Biochemist: The target is a Thiorhodovibrio response regulator with a CheY-like receiver domain and a winged-helix DNA-binding domain.

Target sequence: MHILIVDDDPLAAELSAAILQAAGYQTLVAEQALDALEQLEANPDLDVVVSDMHMPLMNGIEFFAEVRERGYPCRFILLTGDAPEELQTQQPGLDACLLKDFSLEHSLPRLVAELTASRHEA

Starting nanobody, numbered sequentially: QVQLQESGGGLVQAGDSLRLSCAASGRIRRINAMGWFRQAPGKEREFVAASSGTAIYADSVKGRFTISRNNAKNTVYLQMNSLKPEDTAVYYCVASIQPDDDDDDLNYFIAYWGQGTQVTVSS

Structure prediction before any mutation:
């Protein structure tokens, strides 16, 4: 199972990748939404997208809309520095929103495991 | 206004050690992480190490480099042991920082970069 990380902050991208790799996931990194769309097209085994909200040109909500318009069924997690519950309410199609803070080391891998556990149930 | 101040680069021989320092100063509300990237001539910039809740290293430096922090001074250190000629690069301090802005703005972190410090390892 592969996770696509989308974040224009290269230190934040490396931290998210390292957090998920330590939990046993394989990761790919895209620094902008357009590169992320190319990776989704090239890699049909990308099951989860973890995207930052604040990105230039195409922000995380616009990117989510494009992912769904193109028909990609991946789980979509949005990372935000502000009010994740309000953002989730405004965007009910998102699989989750997480606050981008020190707790991400624990919250992100837990959430990915929860979202992908339903795929392993028989 | 946030600034990163680096120190510790230089010219050394293979097998030698160097210690880089980077201090963040200015209007800082929170620091998410501090770390190091490097760029050799003609190559893309690459990740070296980061410190946040834990220490994270690129495979090429594991066991030779150690990252540490002094949170009271907002300073990160990179201890580089057993240096090799392929470690020659400009080393950039980077920090993911929430600035303390007068506008009571959004809760977001911004990447700040140092000017870079040259490390040259001769054989």
């Amino acid at each position: 199972m592969h996770i696509l990380i989308v974040d224009d902050d290269p230190l934040a991208a490396e931290l998210s990748a390292a957090i998920l790799q330590a939990a046993g996931y394989q990761t790919l990194v895209a620094e902008q939404a357009l590169d992320a769309l190319e990776q989704l097209e090239a890699n049909p085994d990308l099951d989860v997208v973890v995207s930052d909200m604040h990105m230039p040109l195409m922000n995380g909500i616009e990117f989510f809309a494009e992912v769904r318009e193109r028909g990609y069924p991946c789980r979509f997690i949005l990372l935000t520095g502000d009010a994740p519950e309000e953002l989730q309410t405004q965007q009910p199609g998102l699989d989750a929103c997480l606050l981008k803070d020190f707790s991400l080391e624990h919250s992100l891998p837990r959430l990915v495991a929860e979202l992908t556990a339903s795929r392993h149930e028989a | 206004q946030v600034q990163l101040q680096e120190s510790g680069g230089g010219l050394v021989q293979a097998g030698d050690s160097l210690r880089l320092s980077c201090a963040a100063s200015g209007r800082i509300r929170r620091i998410n992480a501090m770390g190091w990237f490097r760029q050799a001539p003609g190559k893309e910039r690459e990740f070296v190490a980061a410190s946040s809740g834990t220490a994270i290293y690129a495979d090429s430096v594991k066991g030779r480099f150690t990252i540490s922090r002094n949170n009271a001074k907002n300073t990160v250190y990179l201890q580089m042991n057993s240096l090799k000629p392929e470690d020659t690069a400009v080393y950039y301090c980077v920090a993911s920082i929430q600035p303390d802005d007068d506008d009571d703005d959004l809760n977001y972190f911004i990447a700040y970069w140092g000017q870079g410090t040259q490390v040259t390892v001769s054989s």

Structural biologist: Every structure and binding effect here is a computed prediction, not an experimental finding.

Biochemist: The nanobody's Ala33, in CDR1, rests against target Leu11. What's the verdict on alanine 33 to serine?

Structural biologist: Neutral, with predicted binding about unchanged. Serine keeps that contact, and binder Ala50 also meets Leu11. The hydroxyl seems tolerated without adding much, so alanine stays.

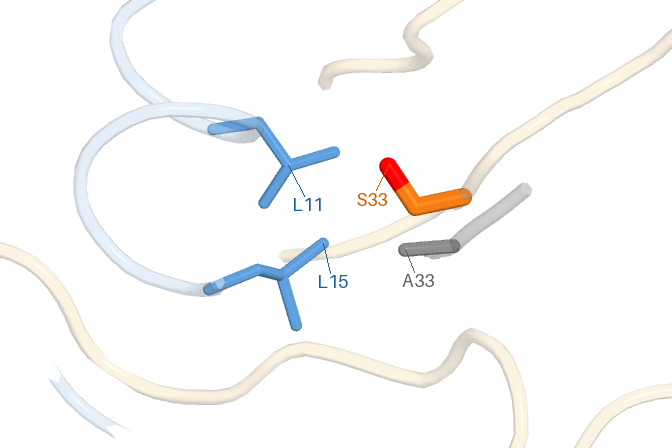
Alanine 33 to serine near Leu11 and Leu15, with the old side chain gray, the new orange and target residues blue. Here and below, any dashes link polar atoms that lie close in one sampled model; the text follows the consensus of the predictions, so the two can differ.

Biochemist: Phe109 in CDR3 grazes target Asp9 and Lys100. Would phenylalanine 109 to leucine outcompete the starting design?

Structural biologist: Yes, it is predicted to, and becomes the incumbent. Leucine settles against Lys100, while binder Arg30 gains a hydrogen bond to that lysine's backbone. A smaller, branched side chain probably fits better along the lysine's hydrocarbon stem.

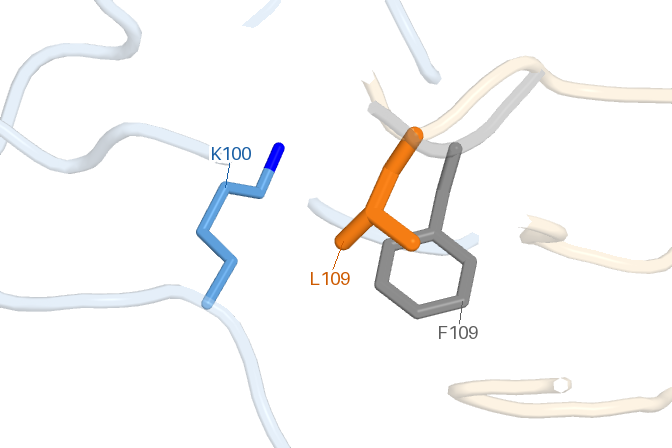
Phenylalanine 109 to leucine beside target Lys100.

Biochemist: With that leucine against target Lys100, would leucine 109 to arginine give a stronger or weaker binder?

Structural biologist: Much weaker, by prediction. No reliable binding arrangement emerges, so there are no contacts to interpret. A positive charge beside the lysine is a plausible cause. Leucine stays.

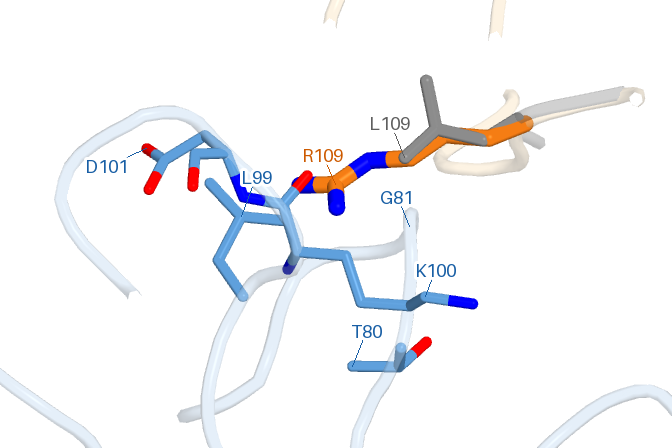
Leucine 109 to arginine, overlaid on the earlier pose, near target Gly81, Lys100 and Asp101.

Biochemist: Which direction does binding move with glycine 53 to lysine plus leucine 109 to serine? Gly53 in CDR2 has no stable target contact, and Leu109 leans on target Lys100.

Structural biologist: Sharply downward in the prediction, and the complex becomes uncertain. Serine gives up hydrophobic surface and lysine may strain a loop that used glycine's flexibility, but I can't separate their effects. Both are dropped.

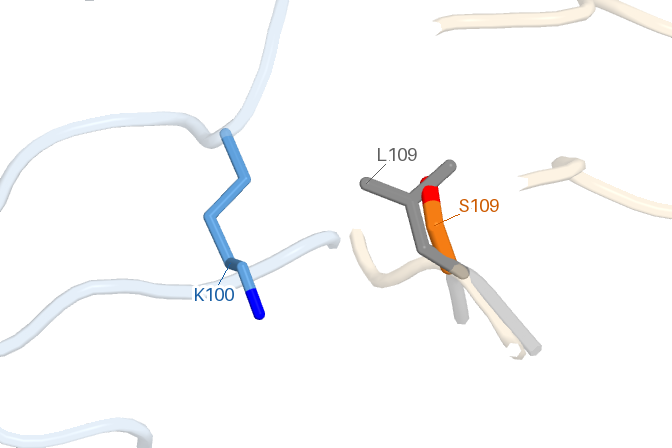
Leucine 109 to serine, overlaid on the earlier pose, beside target Lys100.

Biochemist: Ala95 in CDR3 just brushes target Leu11. Is alanine 95 to leucine an improvement over the incumbent?

Structural biologist: No, it's a predicted step backward. Leucine still only brushes Leu11, and binder Ser52 loses contact with target Leu15. The extra bulk may disturb neighbouring loops without buying any packing.

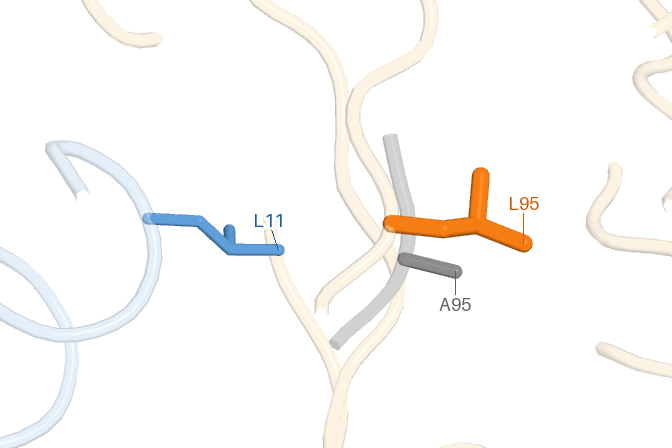
Alanine 95 to leucine near target Leu11.

Biochemist: Ser52 in CDR2 touches target Leu15, and Leu109 still meets target Lys100. What's the verdict on serine 52 to alanine with leucine 109 to tryptophan?

Structural biologist: Strongly unfavourable for predicted binding, with no trustworthy placement on the target. Tryptophan may be too large where leucine already beats phenylalanine, though losing the serine hydroxyl could matter too. The incumbent stands.

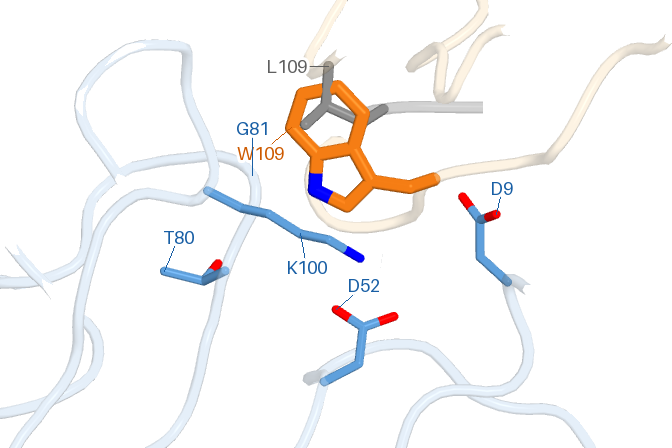
Leucine 109 to tryptophan near target Asp9, Gly81 and Lys100.

Biochemist: Would serine 52 to tyrosine alone, at that same contact with target Leu15, outcompete the incumbent?

Structural biologist: No, it is predicted to lose badly, and how it would sit is unclear. I suspect there is too little room against the target helix for an aromatic ring.

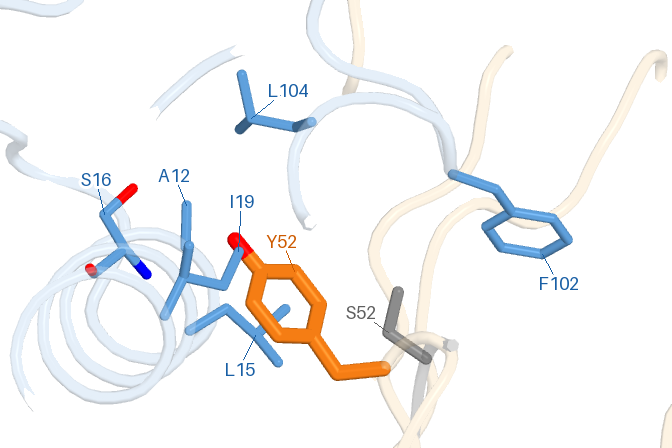
Serine 52 to tyrosine, overlaid on the earlier pose, near target Ala12, Leu15, Ile19 and Phe102.

Biochemist: Gly53 makes no lasting contact, while Tyr108 in CDR3 lies against target His54. Would glycine 53 to serine with tyrosine 108 to phenylalanine be stronger or weaker?

Structural biologist: Weaker, the prediction says, so neither is kept. Ser53 hydrogen-bonds to target Glu105 and Phe108 retains His54, but binder Thr54 loses its contact with Glu105. The new bond may merely replace an existing interaction, and the missing tyrosine hydroxyl could also cost something.

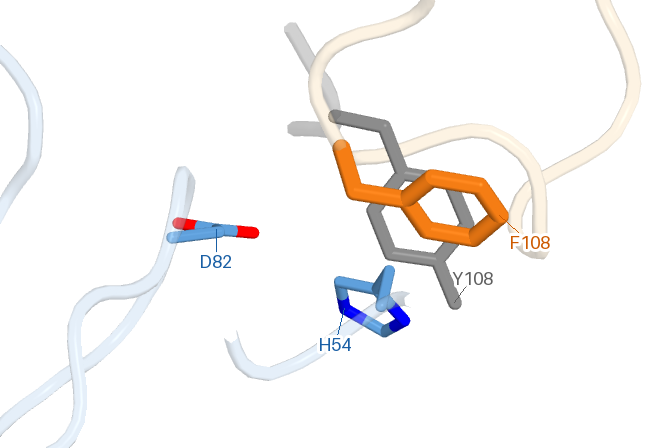
Tyrosine 108 to phenylalanine near target His54 and Asp82.

Biochemist: Thr54 in CDR2 rests on target Glu105, and Ser96 in CDR3 skims target Asp9 and Leu11. Which way does binding move with threonine 54 to isoleucine plus serine 96 to glycine?

Structural biologist: Far downward, as modelled, without a dependable pose. Each mutation removes a hydroxyl near a target carboxylate, and glycine may loosen CDR3. Either could be responsible, and both are discarded.

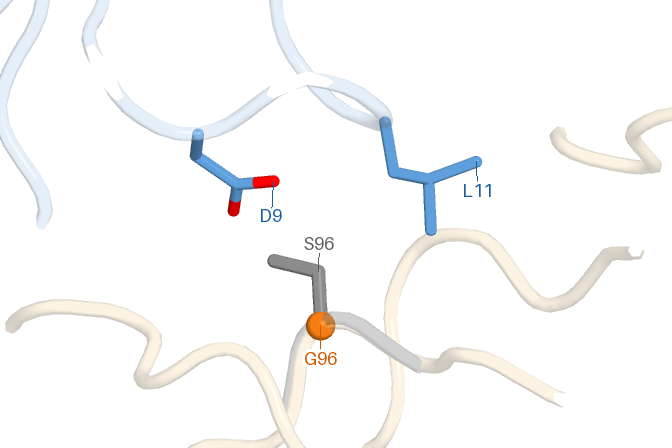
Serine 96 to glycine, overlaid on the earlier pose, near target Asp9 and Leu11.

Biochemist: Ile31 in CDR1 has no consistent contact with the target. Does isoleucine 31 to phenylalanine improve on the incumbent?

Structural biologist: No, predicted binding falls. Phenylalanine makes no steady contact either, so the interface doesn't explain the loss. Isoleucine remains.

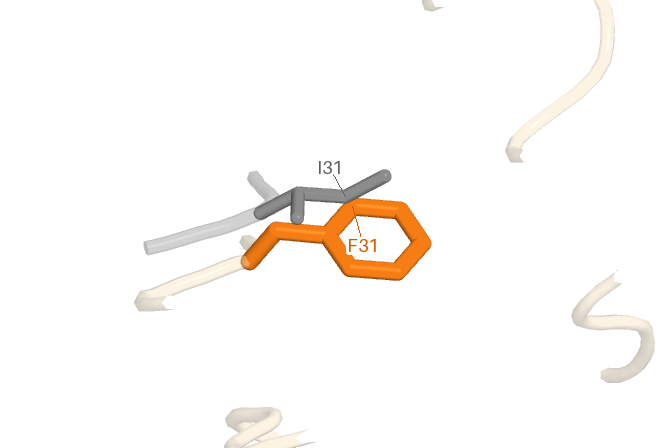
Isoleucine 31 to phenylalanine, with no target residue close enough to draw.

Biochemist: Back to Ala33, against target Leu11. What's the verdict on alanine 33 to tyrosine?

Structural biologist: Unfavourable, with weaker predicted binding. Tyrosine hydrogen-bonds to target Asp9 and touches Leu11, Ala12 and Leu15, but the nanobody shifts. Its Asn32 gains contact with target Lys100, and its Thr54 backbone bonds to target Glu105. However, the Arg30 hydrogen bond goes, and framework Phe37 and Phe47 lose target Pro10 and Glu14, respectively. The ring seems to win local contacts by displacing the wider interface, so alanine stays.

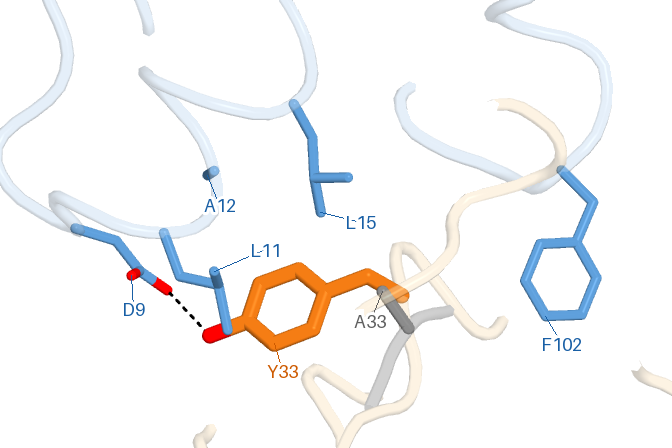
Alanine 33 to tyrosine among target Asp9, Leu11, Ala12 and Leu15.

Biochemist: Thr54 touches target Glu105, and Val94, at the base of CDR3, touches target Leu11. Would threonine 54 to serine with valine 94 to glutamate outcompete the incumbent?

Structural biologist: Yes, by a wide predicted margin, and both carry forward. Ser54 hydrogen-bonds to Glu105. Glu94 stays against Leu11 and hydrogen-bonds to its backbone, despite the nearby negative charge of target Asp9. Binder Asn32 also bonds to the backbone of target Asp101, while binder Ala50 and Ile56 pick up target Leu11 and Glu14, respectively. The new hydrogen bonds plausibly outweigh the repulsion, but neither mutation can take sole credit.

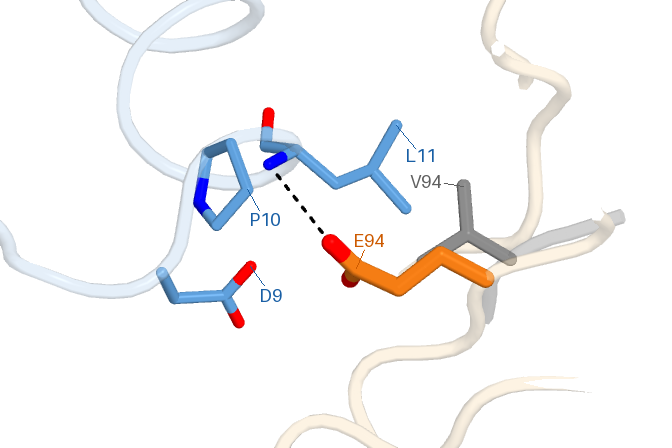
Valine 94 to glutamate near target Asp9, Pro10 and Leu11.

Biochemist: Asn32 in CDR1 now touches target Lys100 and bonds to the Asp101 backbone, while Glu94 bonds to the backbone of target Leu11. Would asparagine 32 to leucine with glutamate 94 to aspartate be stronger or weaker?

Structural biologist: Weaker, as computed, so the incumbent holds. Both side chains still touch those residues, but both hydrogen bonds disappear, as do contacts with target Leu15, Glu14 and Gly81 elsewhere. Leucine's side chain cannot hydrogen-bond, and aspartate is probably too short to reach while still sitting near target Asp9. Their separate costs are unknown.

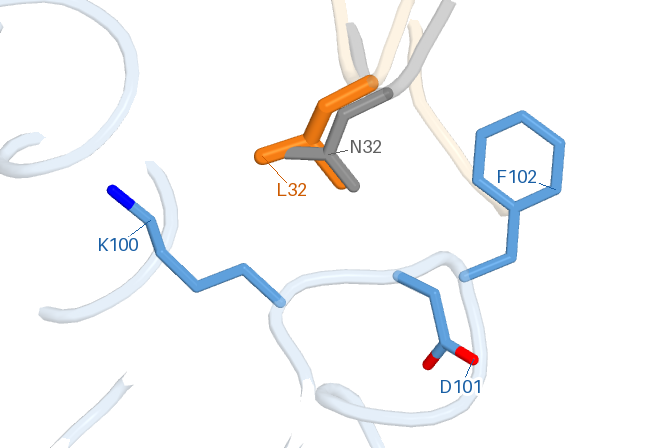
Asparagine 32 to leucine near target Lys100, Asp101 and Phe102.

Biochemist: Ala33 rests on target Leu11, which Ala95 only brushes. Which direction does binding move with alanine 33 to isoleucine plus alanine 95 to glycine?

Structural biologist: Upward in the prediction, making this the incumbent. Ile33 covers target Leu11, Ala12 and Leu15, and binder Phe47 gains Leu11, while Gly95 has no stable contact. That comes despite losing the Asn32 hydrogen bond and the binder's Ala50 and Ile56 contacts with target Leu15 and Glu14. Isoleucine may fill this hydrophobic patch without tyrosine's disruption, perhaps with glycine making room, but neither is tested alone.

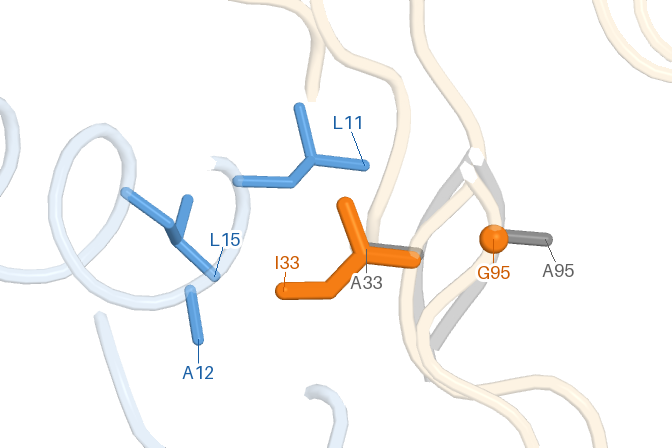
Alanine 33 to isoleucine and alanine 95 to glycine near target Leu11, Ala12 and Leu15.

Biochemist: Gly35, at the end of CDR1, lightly touches target Leu11. Is glycine 35 to aspartate an improvement?

Structural biologist: No, it's a large predicted step backward. The nanobody adopts a different pose, with Asp35 grazing target Pro92. The original arrangement probably cannot accommodate a charged side chain beside Leu11 at this position.

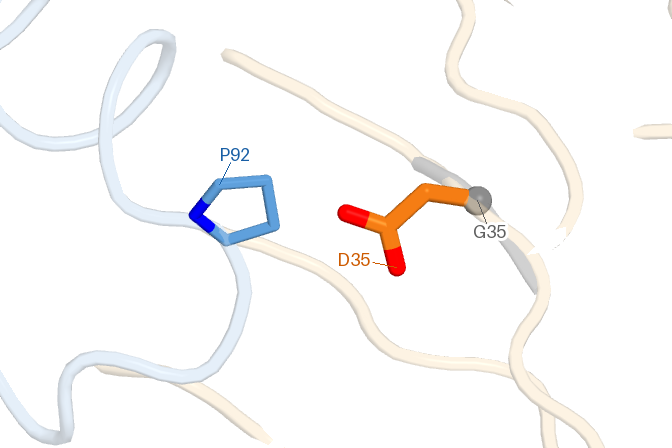
Glycine 35 to aspartate near target Pro92, with the old binder overlaid on the new pose.

Biochemist: Which design comes out best overall?

Structural biologist: The one carrying Ile33, Ser54, Glu94, Gly95 and Leu109. It is predicted to bind far better than the start, with a confidently modelled interface.

Final sequence: QVQLQESGGGLVQAGDSLRLSCAASGRIRRINIMGWFRQAPGKEREFVAASSGSAIYADSVKGRFTISRNNAKNTVYLQMNSLKPEDTAVYYCEGSIQPDDDDDDLNYLIAYWGQGTQVTVSS

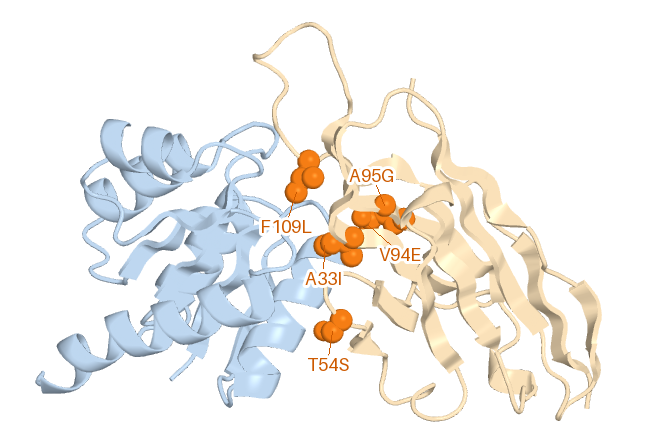
The final complex, with the target pale blue, the binder pale orange and side chains that differ from the start as orange spheres.

Biochemist: So what does this target want from a binder?

Structural biologist: The predictions favour hydrophobic cover for the target helix running through Pro10, Leu11, Leu15 and Ala18, supplied by binder Ile33, Phe37, Phe47, Ala50, Ile56 and Trp113. Against target Gly81 and Lys100, they favour a medium-sized aliphatic residue, leucine, at binder position 109, with neighbouring Tyr108 on target His54.

They also favour polar groups with the right reach: binder Ser54 to target Glu105, Ser96 to Asp9, Glu94 to the Leu11 backbone, and Arg30 to the Gly81 and Lys100 backbones. The support for Ser54, Glu94, Ile33 and Gly95 comes only from paired mutations.

Binder positions 35, 52 and 95 appear to need small residues. The predictions argue against aromatic rings at 31, 33 and 52, arginine at 109 and aspartate at 35, and against gaining a local contact at the expense of the surrounding fit.